# A minibinder against a bacterial lipocalin

The target is a bacterial lipocalin, from a family known for carrying small hydrophobic molecules in a β-barrel. The site combines loops rich in arginine and aromatic residues, exposed strands and the N-terminal segment. The binder is a helical protein of 67 residues.

Target sequence: MRLLTTCAGLALAALAGCASPPRGVEPVSGFQADRYLGTWYEIARLDHRFERGLSNVTAEYTLLEDGRLRVINRGYDERRGRWREIGGVARFMGPRDVASLKVTFFWPFRGAYHVIALDREGYDYAMVTSSSRDYLWILARRPHLDPAVLEGLLAKACQWGFRTDDLIFVEHGGAGG

Starting binder: DEDERVDILSLTAVVAAFLDDLGLDLDDDELNEFVLAKNGNKETITYSDFRKYLEEYLKLKEEEAAQ

Every structure here is modelled, and every effect on binding is computed from those models rather than measured.

## Helix 1 and the loop after it

The first variant is L26F, in the loop after binder helix 1, where the leucine's backbone hydrogen-bonds to target R49. Predicted affinity is essentially unchanged, and the starting design remains the best design so far. Phenylalanine keeps the bond, which needs no particular side chain.

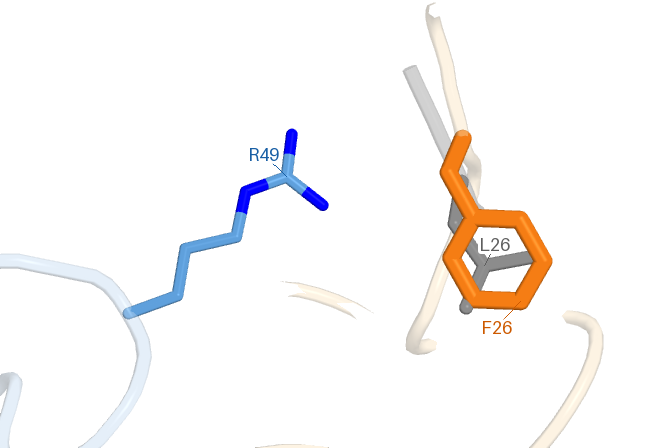
L26F beside target R49, with the old side chain gray, the new one orange and target residues blue. Only one of the repeated predictions is pictured each time, with dashes for its possible hydrogen bonds; the description keeps to bonds found in a majority of the models.

In the same loop, L24W replaces a leucine that only grazes target L4. The replacement is computed to be neutral and is set aside. Tryptophan rests against target L4 and A8, while binder L22 loses target A11, so one hydrophobic contact may simply be traded for another.

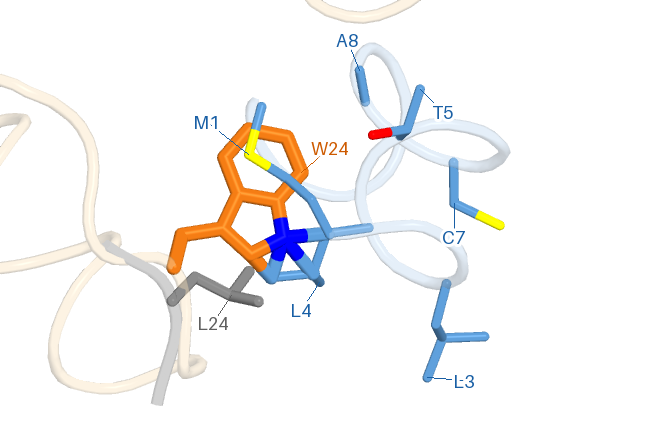
L24W with target M1, L3, L4, T5, C7 and A8.

D20Y removes a helix 1 aspartate that lies against target R49 and forms a salt bridge with it. Expected affinity stays about level, and the aspartate is retained. Tyrosine still lies along the arginine, and the salt bridge is perhaps dispensable because binder D25 and D28 also offer acidic partners.

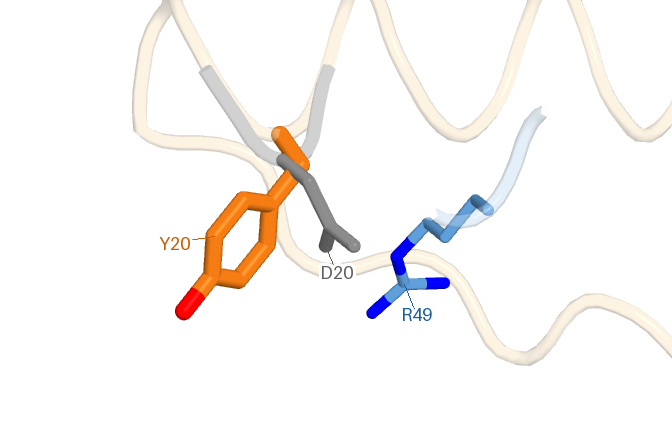
D20Y beside target R49.

## Along the binder's helical face

A17N changes a helix 1 alanine that touches target F50. This variant is expected to be a stronger binder and becomes the best design so far. Asparagine fits against target R49 and F50 and hydrogen-bonds to their backbone and to target Y135. Its amide, both donor and acceptor, probably satisfies polar groups that a methyl group cannot.

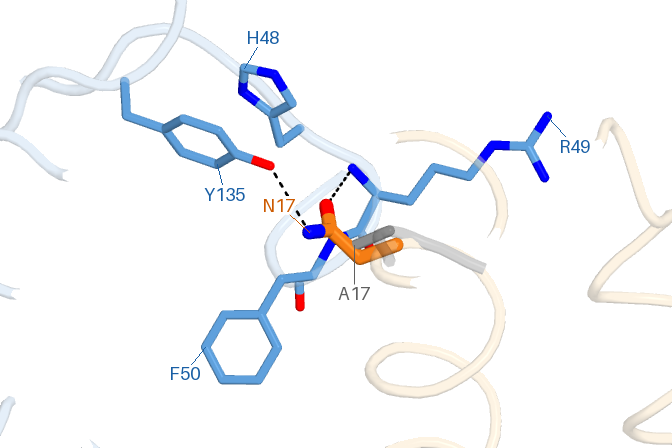
A17N among target H48, R49, F50 and Y135.

Earlier in that helix, S10A replaces a serine that touches target I86 and hydrogen-bonds to the backbone of target E85. The predicted effect is negligible, so serine stays. Alanine keeps the I86 contact without the bond, suggesting that the hydroxyl contributes little here.

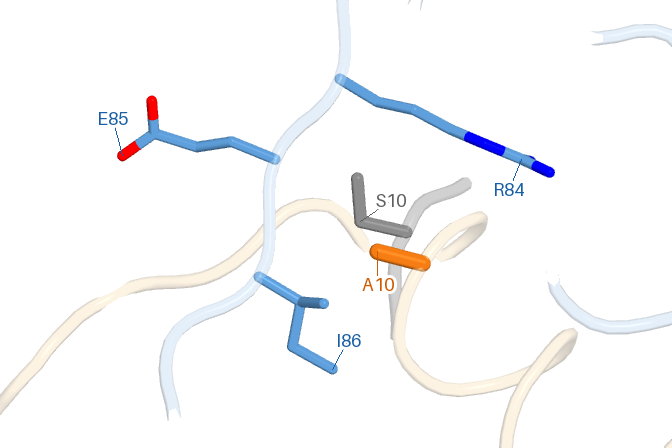
S10A beside target R84, E85 and I86.

In helix 3, Y47R replaces a tyrosine resting against target F106. It is expected to enhance affinity greatly and is carried forward with A17N. Arginine keeps the F106 contact and hydrogen-bonds to the backbone of target G87 and F105, plausibly because its guanidinium can reach separate carbonyls. The binder also shifts, bringing its V6 against target I86 and its D7 to target R84 and E85, so the gain may not be purely local.

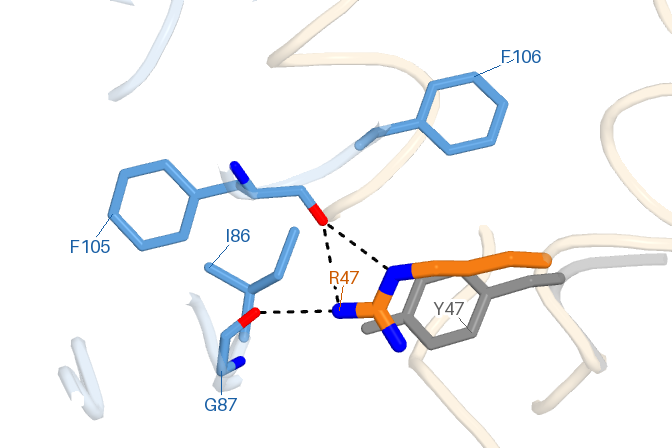
Y47R with target I86, G87, F105 and F106.

## The target's strands, loops and N-terminus

D7I alters the binder's opening loop, where aspartate forms a salt bridge with target R82, touches R84 and hydrogen-bonds to the E85 backbone. The variant is expected to be a much weaker binder and is dropped. The model cannot place it reliably, so its contacts are unknown. A branched hydrocarbon is presumably a poor match for this charged, polar patch.

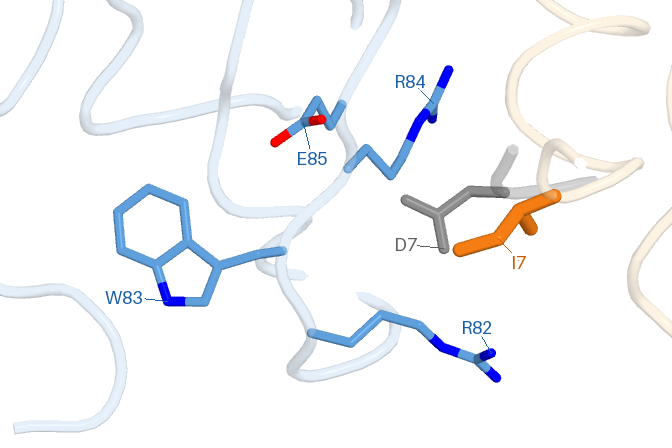
D7I with target R82, W83, R84 and E85.

L58V shortens a helix 3 leucine that has no consistent partner in the best design so far. Computed affinity hardly moves, and leucine is kept. Valine touches target L3, while binder D7 loses its contacts with target R84 and E85, apparently at little net cost.

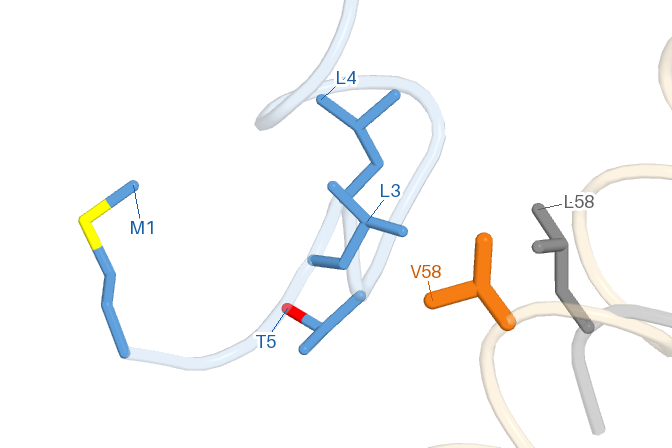
L58V near target M1, L3, L4 and T5.

D29E lengthens a helix 2 aspartate that forms salt bridges with target R79 and R80. No real change in affinity is predicted, and it is not adopted. Glutamate pairs with the same arginines, whose flexibility probably accommodates either length.

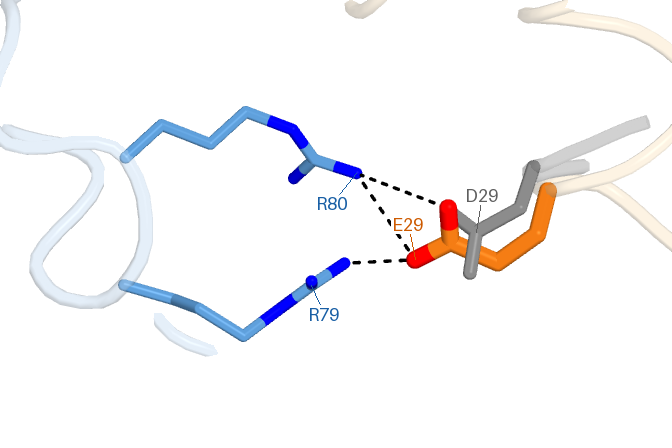
D29E facing target R79 and R80.

E55K reverses the charge of a helix 3 glutamate that makes no lasting contact with the target. It is computed to be neutral and is left behind. Lysine finds no partner either. Binder D7 loses its salt bridge to target R82, which suggests that this bridge alone does not explain the D7I result.

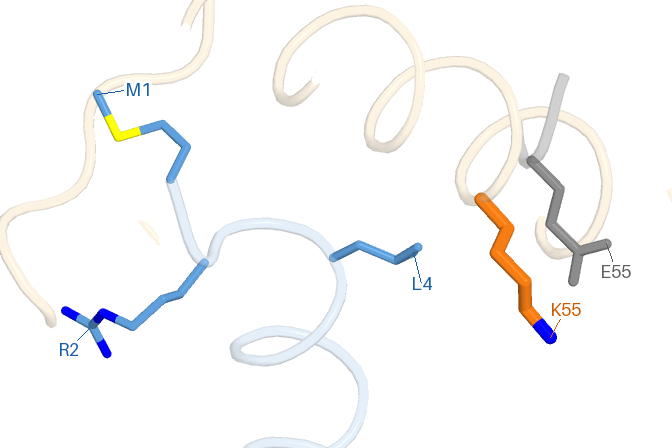
E55K near target M1, R2 and L4.

## Back to helix 1

N17F replaces the binder asparagine, which now hydrogen-bonds to target H48, Y135 and the backbone of R49 and F50. This is computed to be unfavorable, so asparagine remains. Phenylalanine touches target H48, R49 and Y135 but makes none of those bonds, and binder A13 and D21 lose target F50 and Y135, respectively. With alanine also trailing asparagine, the position seems to reward hydrogen bonding more than bulk.

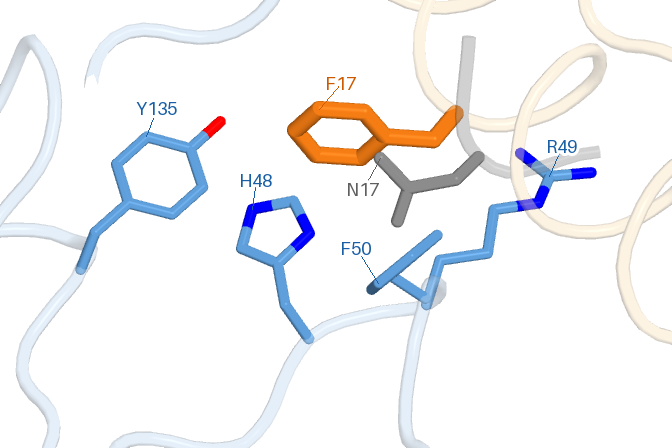
N17F among target H48, R49, F50 and Y135.

L9V trims a binder leucine that touches target R80 and hydrogen-bonds through its backbone to target R84. The replacement is computed to be favorable and joins A17N and Y47R in the best design so far. Valine lies against both arginines, and binder S10 gains a hydrogen bond to target R84. A shorter side chain may seat the helix more comfortably, though the contacts are mixed: binder D7 loses its bond to target E85, and binder E4 comes close to that like charge.

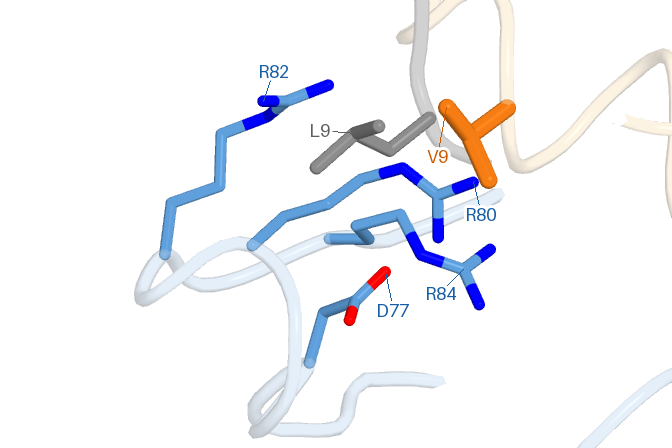
L9V with target D77, R80, R82 and R84.

## The connecting loops and the end of helix 3

D25W replaces a binder loop aspartate that forms a salt bridge with target R49. The variant is expected to bind about equally well and is not kept. Tryptophan only brushes the arginine. As with D20Y, the remaining acids probably cover for the missing one.

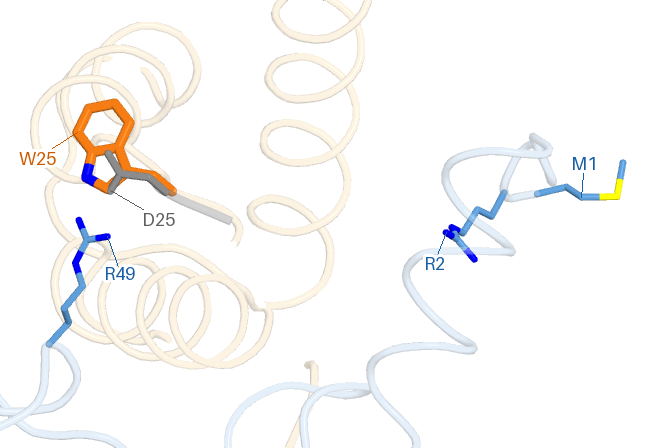
D25W with target M1, R2 and R49.

Near the binder's C-terminus, A65G removes a methyl group with no regular target contact. Predicted affinity is unaffected, and alanine stays. Glycine likewise engages nothing, and its flexibility probably matters little at the end of a helix.

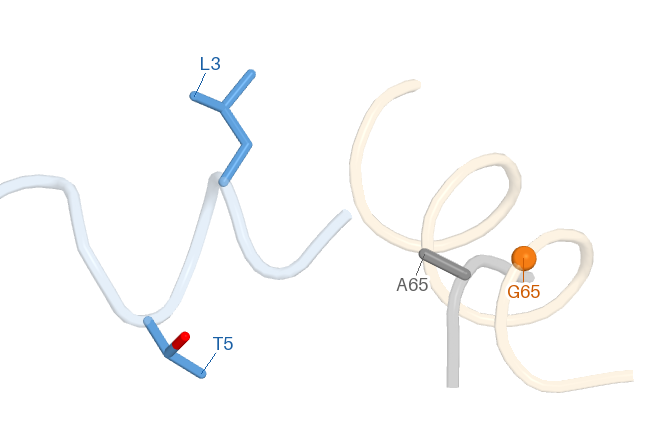
A65G near target L3 and T5.

A turn earlier, E62L replaces a glutamate that touches target T5. This too is computed to make little difference and is passed over. Leucine does not maintain the contact, which therefore seems to be worth little.

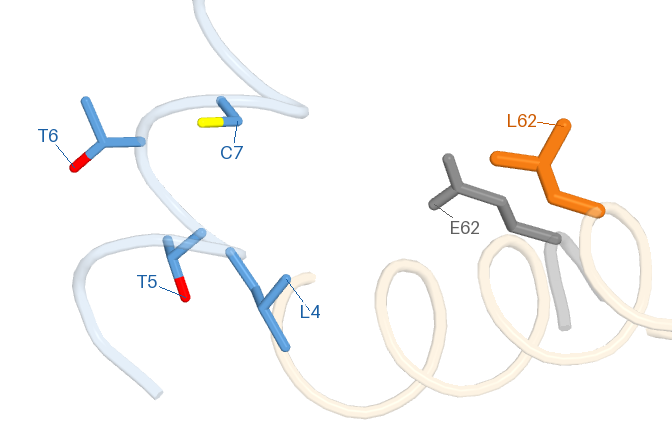
E62L near target L4, T5, T6 and C7.

L26R returns to the binder leucine whose backbone bonds to target R49. It is expected to reduce affinity and is discarded. The backbone bond survives, as it did with phenylalanine, so the likelier problem is a positive charge beside the target's arginine. Farther away, binder S10 loses its hydrogen bonds to target R84 and E85, hinting at a small rearrangement.

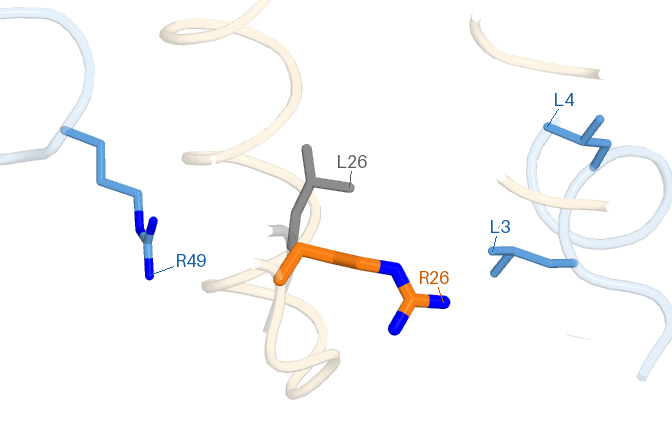
L26R with target L3, L4 and R49.

E43M replaces a glutamate in the loop before helix 3 that forms a salt bridge with target R82. Expected affinity is much the same, and glutamate is retained. Methionine hardly reaches the arginine, but binder D7 still pairs with it, which may be enough.

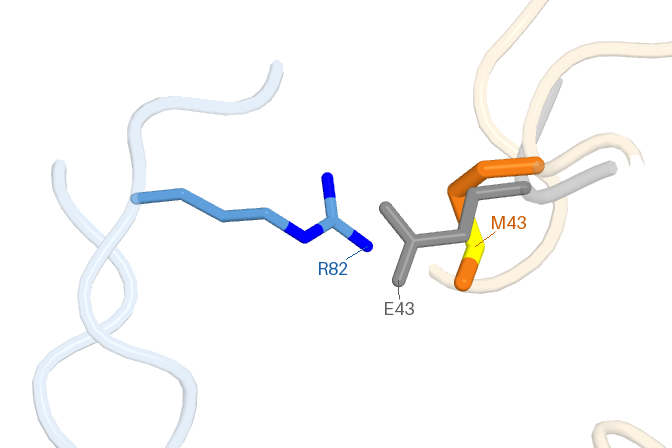
E43M beside target R82.

## The assembled interface

The best design overall carries L9V+A17N+Y47R. It is expected to be a much stronger binder than the starting design, and its interface is modelled with confidence.

Final binder: DEDERVDIVSLTAVVANFLDDLGLDLDDDELNEFVLAKNGNKETITRSDFRKYLEEYLKLKEEEAAQ

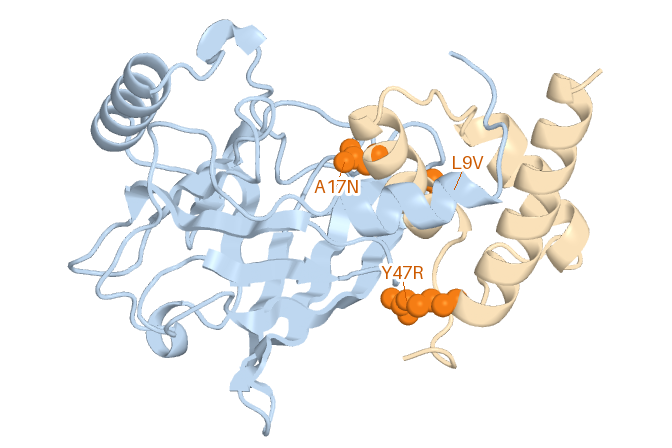
The final complex, with the target pale blue, the binder pale orange and side chains that differ from the start as orange spheres.

The predictions favor polar side chains that reach the target's exposed backbone beside its aromatic residues. Binder R47 gives the largest computed gain, bonding to target G87 and F105, while binder N17 does similar work at target R49, F50 and Y135. Position 9 prefers the compact valine to leucine, and position 7 strongly prefers aspartate to isoleucine.

Between these sites, binder L11, A13, V14, V15, F18 and F50 cover target F50, F106 and F109. They were never varied, so only the modelled structure argues for keeping them hydrophobic. Acids complement the surrounding target arginines, although those at binder positions 20, 25 and 43 can each be replaced singly at little predicted cost. Replacements facing the target's N-terminal segment bring no computed benefit.

The predictions argue against isoleucine at binder position 7, a bulky nonpolar ring at 17, and a positive charge at 26 beside target R49.